# Designing a minibinder against an NTF2 domain-containing protein from Ceratocystidaceae

Target sequence: MATTAPNVLTSEMQTKLSSDGAHNFVEAYYHNLNSTSKNLDQFYVDSNTKYTTAQVKAQLVINGAAVGGPAAYLALVEAQGADFRYEVEAYDTHVINPSFAIAMPETGMQPKSSIMVQVTGKVNFGKGRDVFRKSFSEVFVLVPNWDAFSRNAPKNVRRFLVLSQNYRTLMD

Starting binder: SREELEKELSEIFDTVIKTAKENGQDLNQIKAELLAVVIEYEDDKEALEILKKLYKEATKRLEEEEKQ

Here is the predicted structure of the unmutated complex.
Amino acid sequence: MATTAPNVLTSEMQTKLSSDGAHNFVEAYYHNLNSTSKNLDQFYVDSNTKYTTAQVKAQLVINGAAVGGPAAYLALVEAQGADFRYEVEAYDTHVINPSFAIAMPETGMQPKSSIMVQVTGKVNFGKGRDVFRKSFSEVFVLVPNWDAFSRNAPKNVRRFLVLSQNYRTLMD
Amino acid sequence: SREELEKELSEIFDTVIKTAKENGQDLNQIKAELLAVVIEYEDDKEALEILKKLYKEATKRLEEEEKQ
């Protein structure tokens, strides 16, 4: 088989794009949460002008409470204290709303669906002998960053952005 | 004609909204789906202008429905 350079992504290529996007997102997101110089804004639709011009804002629900955006969520994360560390134990990825628009062009290497990512893990609090752990789970809905798939897309631009997030901690 | 184009684009939006509601998607998700349609036509200036207008009208209507 000669190298295929499709103008339209196959179902298998769409699945791989979504799987790779979810993997990259999960790694970067929790790495950022565990860093000393956290900034969550880059991961959410709120940081993207195509979405903000369209008046699309991320919806965050944290332990049952609506939170008004990534900066507000970061404040909650930091309110946990200075000594915490997130450990992802598993995540699952599901493509949602595959392309169904009949009039949409069949060209381009753009993703045509959103991704649901379910994450489970632990949050560790404290240092030394006083470490305390809570289980957490969260569901992200990710949507394409349309700027990341343009012909002149800058390197290191997030390919998928958070449209919604539902986070819960559980007492052990 | 422009009138025909606007009617066709309006029908696409109506279909997207109907399908999204049937799938239980909330307003935020519906907006994202409508934006995806707008992006698909970004290289067609006339269609894009129409879709931006339709987007504002559709989202305003949807927001009003959510208040009820």
């Amino acid at each position: 088989m000669a190298t295929t350079a499709p103008n339209v992504l196959t179902s298998e290529m769409q699945t791989k794009l979504s799987s790779d996007g979810a993997h990259n997102f999960v790694e970067a997101y929790y790495h950022n949460l565990n860093s000393t110089s956290k900034n969550l804004d880059q991961f959410y639709v709120d940081s993207n002008t195509k979405y903000t011009t369209a008046q699309v804002k991320a919806q965050l629900v944290i332990n049952g409470a609506a939170v008004g955006g990534p900066a507000a969520y970061l404040a909650l994360v930091e309110a946990q204290g200075a000594d915490f560390r997130y450990e992802v134990e598993a995540y699952d990825t599901h493509v949602i709303n595959p392309s169904f628009a009949i009039a949409m062009p069949e060209t381009g290497m753009q993703p045509k669906s959103s991704i649901m990512v379910q994450v489970t893990g632990k949050v560790n609090f404290g240092k030394g002998r006083d470490v305390f752990r809570k289980s957490f789970s969260e569901v992200f809905v990710l949507v394409p960053n349309w700027d990341a798939f343009s012909r002149n897309a800058p390197k290191n631009v997030r390919r998928f952005l958070v449209l919604s997030q539902n986070y819960r901690t559980l007492m052990d | 004609s422009r009138e025909e184009l606007e009617k066709e684009l309006s029908e696409i939006f109506d279909t997207v909204i109907k399908t999204a509601k049937e799938n239980g998607q909330d307003l935020n998700q519906i907006k994202a789906e409508l934006l995806a349609v707008v992006i698909e036509y970004e290289d067609d200036k006339e269609a894009l202008e129409i879709l931006k207008k339709l987007y504002k009208e559709a989202t305003k209507r949807l927001e009003e429905e959510e208040k009820q």

All structures and binding outcomes here are computed predictions, and none comes from an experiment.

## The middle of binder helix 2

Step 1. What does A32→L do to the starting design?

Prediction: It ranks far worse. The binder's A32 only grazes target V56, V143 and L163, and with leucine there, no reliable pose emerges. The space may be too tight for a larger side chain. The starting sequence remains the working design.

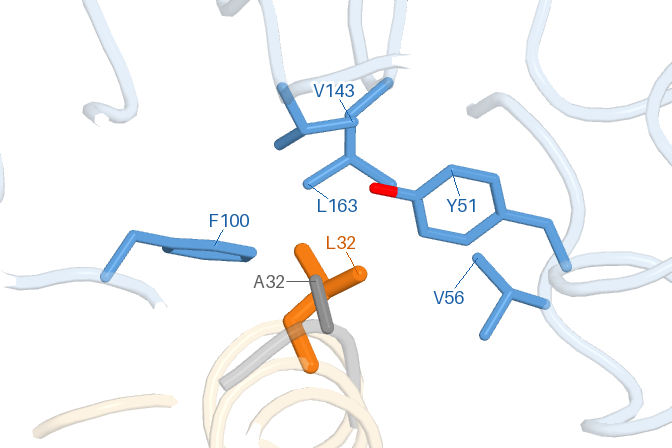
A32→L beside target Y51, V56, F100, V143 and L163, with the old side chain gray, the new one orange and target residues blue. Each close-up shows one of several predicted models, with close polar atoms joined by dashes; some don't hold up in repeat predictions, and the text doesn't count them.

Step 2. How does E33→N fare?

Prediction: The substitution is expected to enhance affinity. Glutamate hydrogen-bonds to target N97, whereas asparagine bonds to S99; both rest against F100. A shorter, neutral side chain may suit the edge of this aromatic ring. N33 joins the working design.

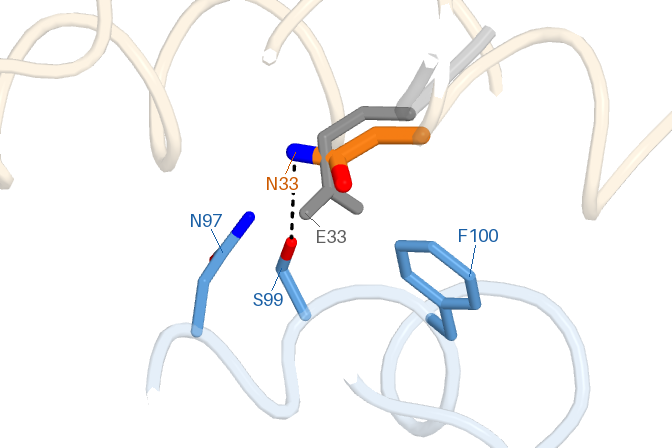
E33→N with target N97, S99 and F100.

Step 3. What about A32→P?

Prediction: This ranks worse, and A32 stays. Proline sits more firmly against target Y51, V143 and L163, and binder L35 reaches target W146, but binder T19 and N33 lose their contacts with target S99. Proline lacks a backbone NH and may distort the helix.

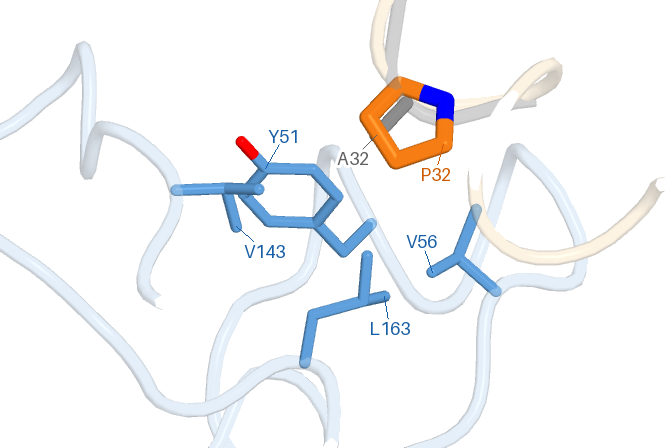
A32→P with target Y51, V56, V143 and L163.

## The far end of helix 2

Step 4. What follows from I39→E?

Prediction: The binder is predicted to bind far worse, so I39 is kept. Like isoleucine, glutamate lies against target K50 and W146, and it adds a salt bridge to K50. Shielding a charge from water beside tryptophan probably costs more than the bridge returns. Binder N33 also loses its bond to target S99.

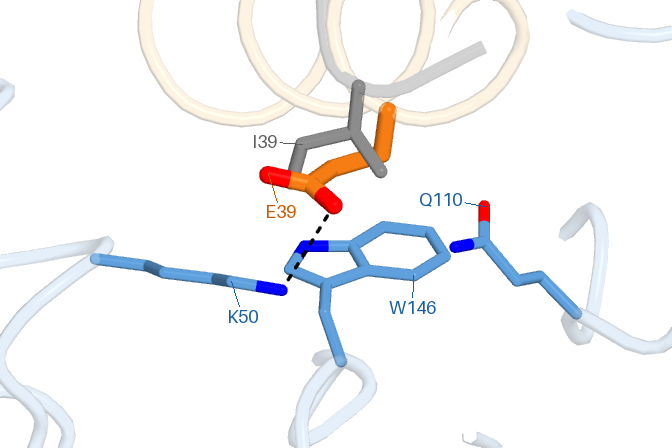
I39→E with target K50, Q110 and W146.

Step 5. And I39→V?

Prediction: The ranking is about the same. Valine preserves the contacts with target K50 and W146, suggesting that nonpolar character matters more here than an extra carbon. The working design keeps isoleucine.

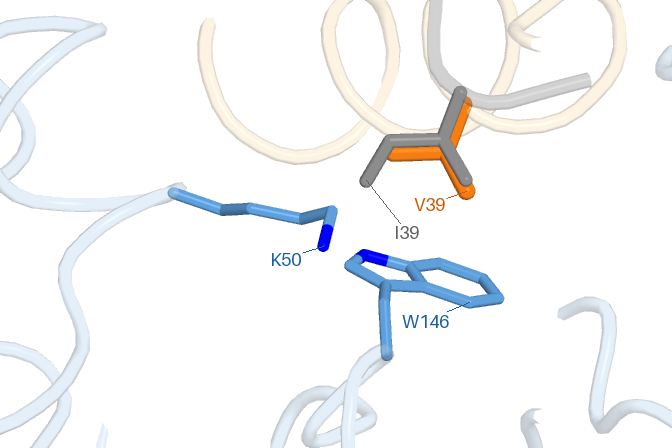
I39→V with target K50 and W146.

Step 6. How does V37→Y compare?

Prediction: It ranks far worse and is dropped. Valine just brushes target A103, while tyrosine presses against both I102 and A103. The hydrogen bond from binder N33 to target S99 disappears, so the ring may gain its contact by disturbing the neighbouring fit.

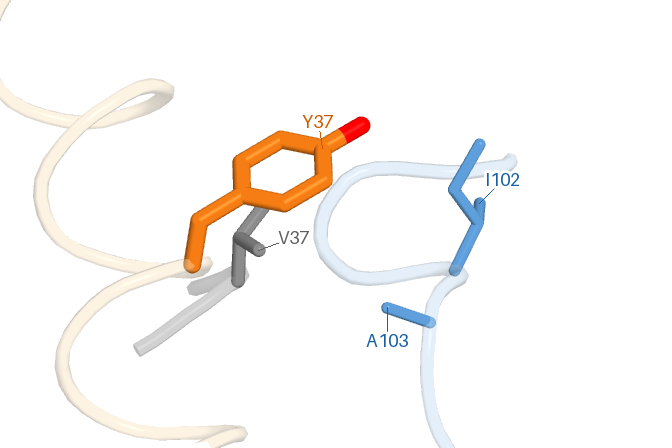
V37→Y with target I102 and A103.

## The start of helix 2 and its surroundings

Step 7. What is the effect of K31→S?

Prediction: This is expected to reduce affinity sharply, and K31 stays. Lysine lies along target V56 and hydrogen-bonds to the backbone of Q55. Serine, apparently too short for either job, retains only a faint contact with V56. Again, binder N33 lets go of target S99.

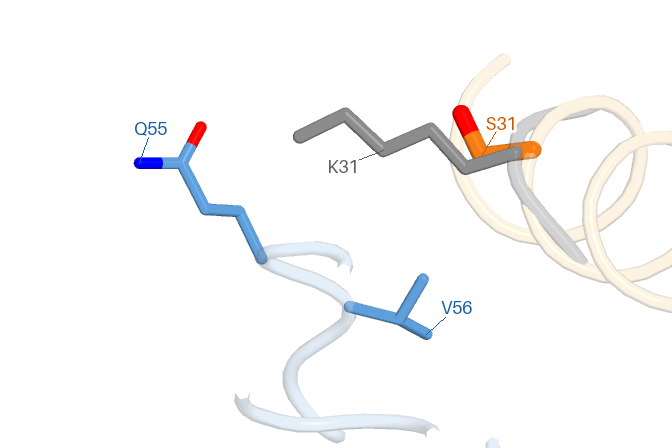
K31→S with target Q55 and V56.

Step 8. What happens with T19→L + Q25→V + N28→Y + A36→L?

Prediction: The combination ranks far worse, has no dependable pose and is discarded. In the working design, T19 on helix 1 touches target S99, and Q25 in the loop has no steady partner. N28 bonds to the backbone of target K57 and L163, and A36 nestles against target F100 and W146. Lost hydrogen bonds or crowding could be responsible, but no single substitution can be blamed.

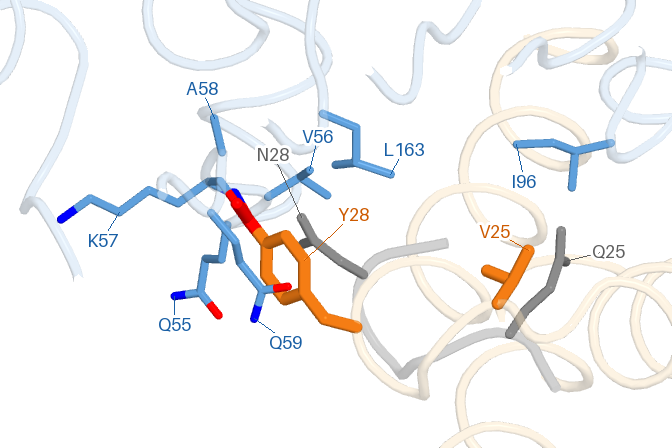
N28→Y and Q25→V with target residues including K57, Q59, I96 and L163.

## Along helices 2 and 3

Step 9. What does L35→I change?

Prediction: The design is predicted to bind worse, so leucine remains. Isoleucine keeps the helix 2 contacts with target Y51 and A54 and adds V56, yet binder T19 and N33 both lose touch with target S99. Branching close to the backbone may alter how the helix sits.

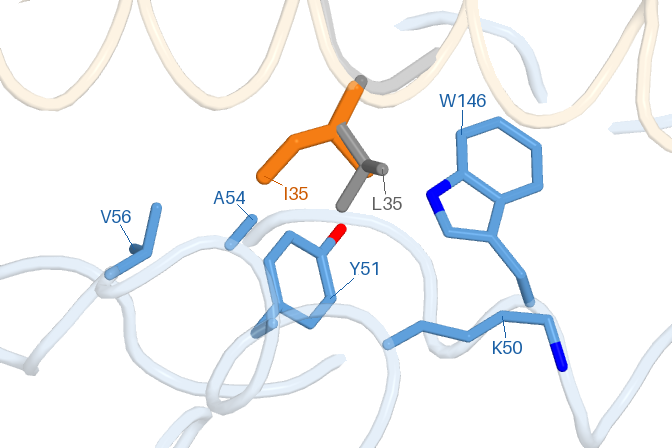
L35→I with target K50, Y51, A54, V56 and W146.

Step 10. How does E40→Q + K53→E perform?

Prediction: The pair ranks better and enters the working design. Binder position 40, on helix 2, still leans on target M104, but its hydrogen bond moves from T107 to Q110. Position 53, on helix 3, has no steady target contact before or after. A neutral amide may suit the methionine's surroundings, though the two effects cannot be separated.

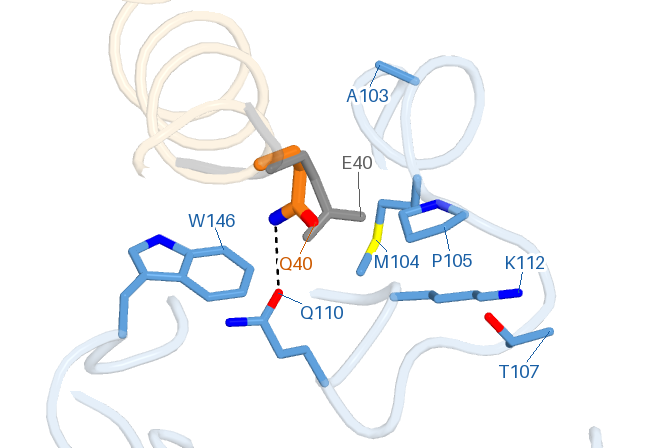
E40→Q with target residues including M104, T107 and Q110.

Step 11. What does I39→V do in this background?

Prediction: Expected affinity is essentially unchanged. Valine again contacts target K50 and W146, and I12 on binder helix 1 picks up a contact with target A103. Either nonpolar residue seems to serve, and I39 is retained.

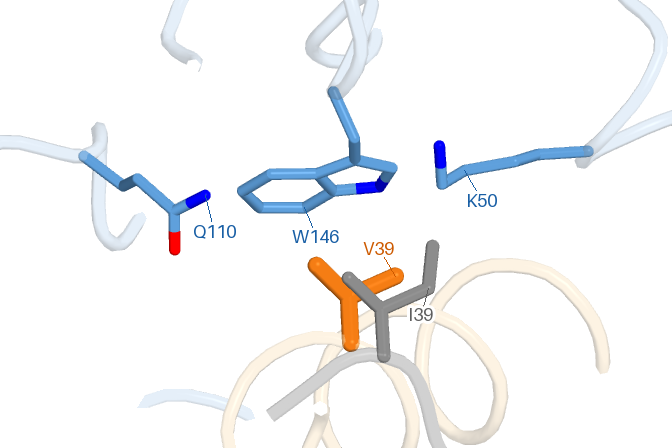
I39→V with target K50, Q110 and W146.

Step 12. What about Y55→R on binder helix 3?

Prediction: It ranks worse, and tyrosine stays. Both side chains touch target A54 and hydrogen-bond to its backbone, and the variant even gains contacts from binder T19 to target I102 and from binder L35 to target K50. The contacts do not explain this result.

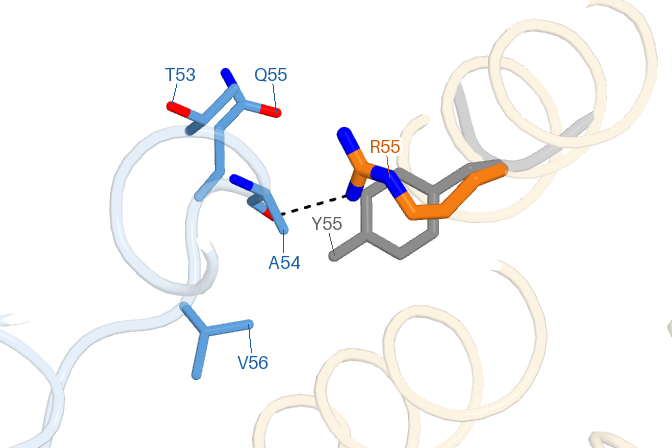
Binder Y55→R with target T53, A54, Q55 and V56.

## Across the binding face

Step 13. What comes of E8→Y + T19→E + D26→N + N28→Q?

Prediction: Together they are predicted to bind better, and all are carried forward. On helix 1, position 8 still has no steady target contact and position 19 still touches target S99. In the loop, D26 only skims target Q59, whereas N26 hydrogen-bonds to it. Q28 keeps the bond to the target K57 backbone and the contact with Q59, but gives up L163. The new loop bond may help, although the credit belongs to the group.

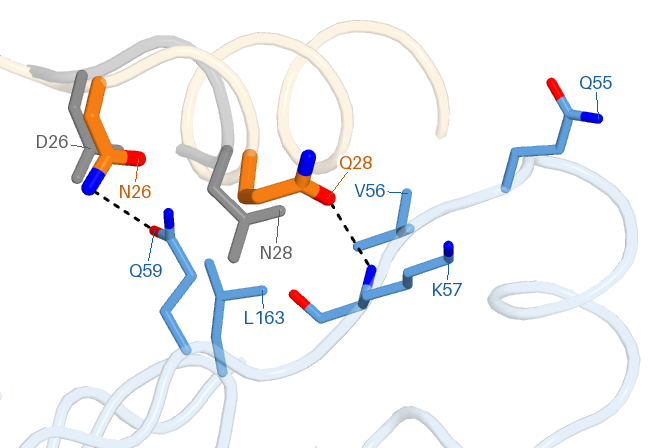
N28→Q and D26→N with target Q55, V56, K57, Q59 and L163.

Step 14. How does L35→M + A36→I fare?

Prediction: The pair ranks far worse and is set aside. Binder L35 had rested on target Y51 and A54, and A36 on target F100 and W146; now no trustworthy pose is found. As in step 8, position 36 grows and may be crowded, but it never changes alone.

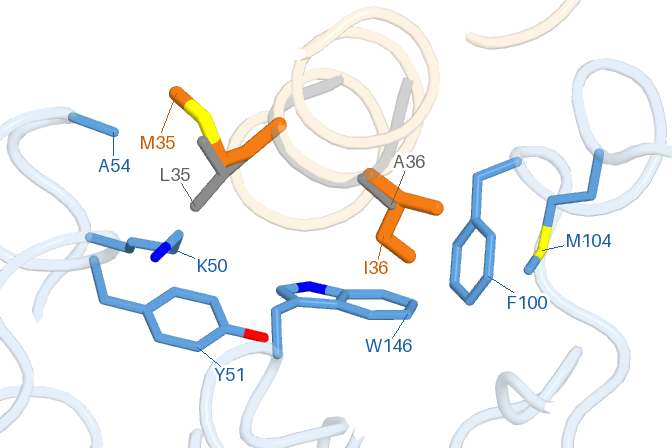
A36→I and L35→M laid onto the earlier design's pose, with target residues including Y51, A54, F100 and W146.

Step 15. What results from I12→K + Q28→V + Q40→M + Y55→M?

Prediction: A large reduction in affinity is expected, and none is kept. The pose shifts. V28 touches target V56 in place of K57 and Q59, M40 keeps target M104 but loses the Q110 bond, and binder M55 no longer holds target A54. Position 12, formerly grazing target I102 and A103, grazes only A103. Binder T15, N26 and Q29 also lose contacts. Removing several hydrogen-bonding groups at once plausibly unsettles the binder.

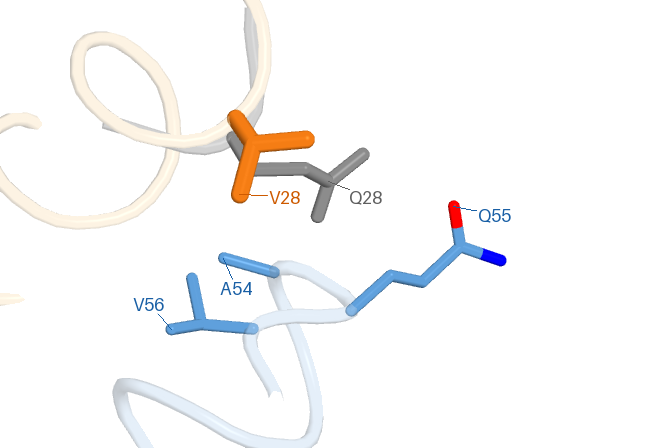
Q28→V with target A54, Q55 and V56, the old binder laid onto the new pose.

Step 16. And E19→T + Q28→N + I39→V + Q40→E?

Prediction: This ranks worse, leaving the working design as it is. T19 loses target S99, and E40 has only slight contact with target M104, P105 and Q110. N28 keeps target K57 and Q59 and regains L163, V39 keeps target K50 and W146, and binder K31 settles against target V56. Since I39→V alone makes little difference, the three reversions are the likelier cause.

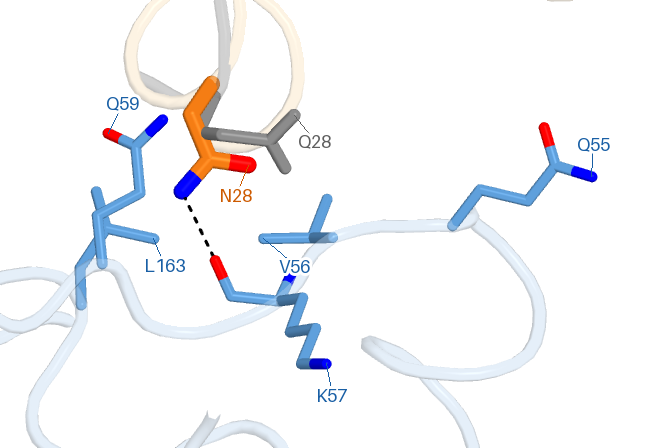
Q28→N with target Q55, V56, K57, Q59 and L163.

## The whole interface

The best design comes from step 13. It carries E8→Y + T19→E + D26→N + N28→Q + E33→N + E40→Q + K53→E, ranks far better than the start and has a confidently predicted interface.

Final binder: SREELEKYLSEIFDTVIKEAKENGQNLQQIKANLLAVVIQYEDDKEALEILKELYKEATKRLEEEEKQ

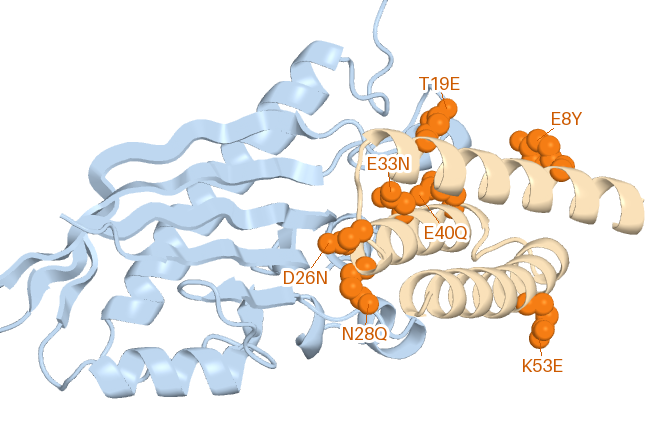
The final complex, with the target pale blue, the binder pale orange and side chains that differ from the start as orange spheres.

The predictions favor a compact, nonpolar face on binder helix 2. It needs alanine at 32, leucine at 35 against target Y51 and A54, and isoleucine or valine at 39 against target K50 and W146. A36 and V37, both beside target F100, appear best left small, though the evidence for 36 comes only from combinations.

Around this core, they favor hydrogen bonds: binder N33 to target S99, K31 to the target Q55 backbone, and Y55 to the target A54 backbone. Amides at binder 26, 28 and 40 reach target Q59, the K57 backbone and Q110 respectively, with support from grouped substitutions only. Helix 1 adds contacts with target S99 and I102.

The predictions argue against leucine or proline at binder 32, isoleucine at 35, tyrosine at 37, glutamate at 39, serine at 31 and arginine at 55. Several lower-ranked variants add a local contact while losing the bond from binder N33 to target S99, so judge each new contact by what happens to the rest of the interface.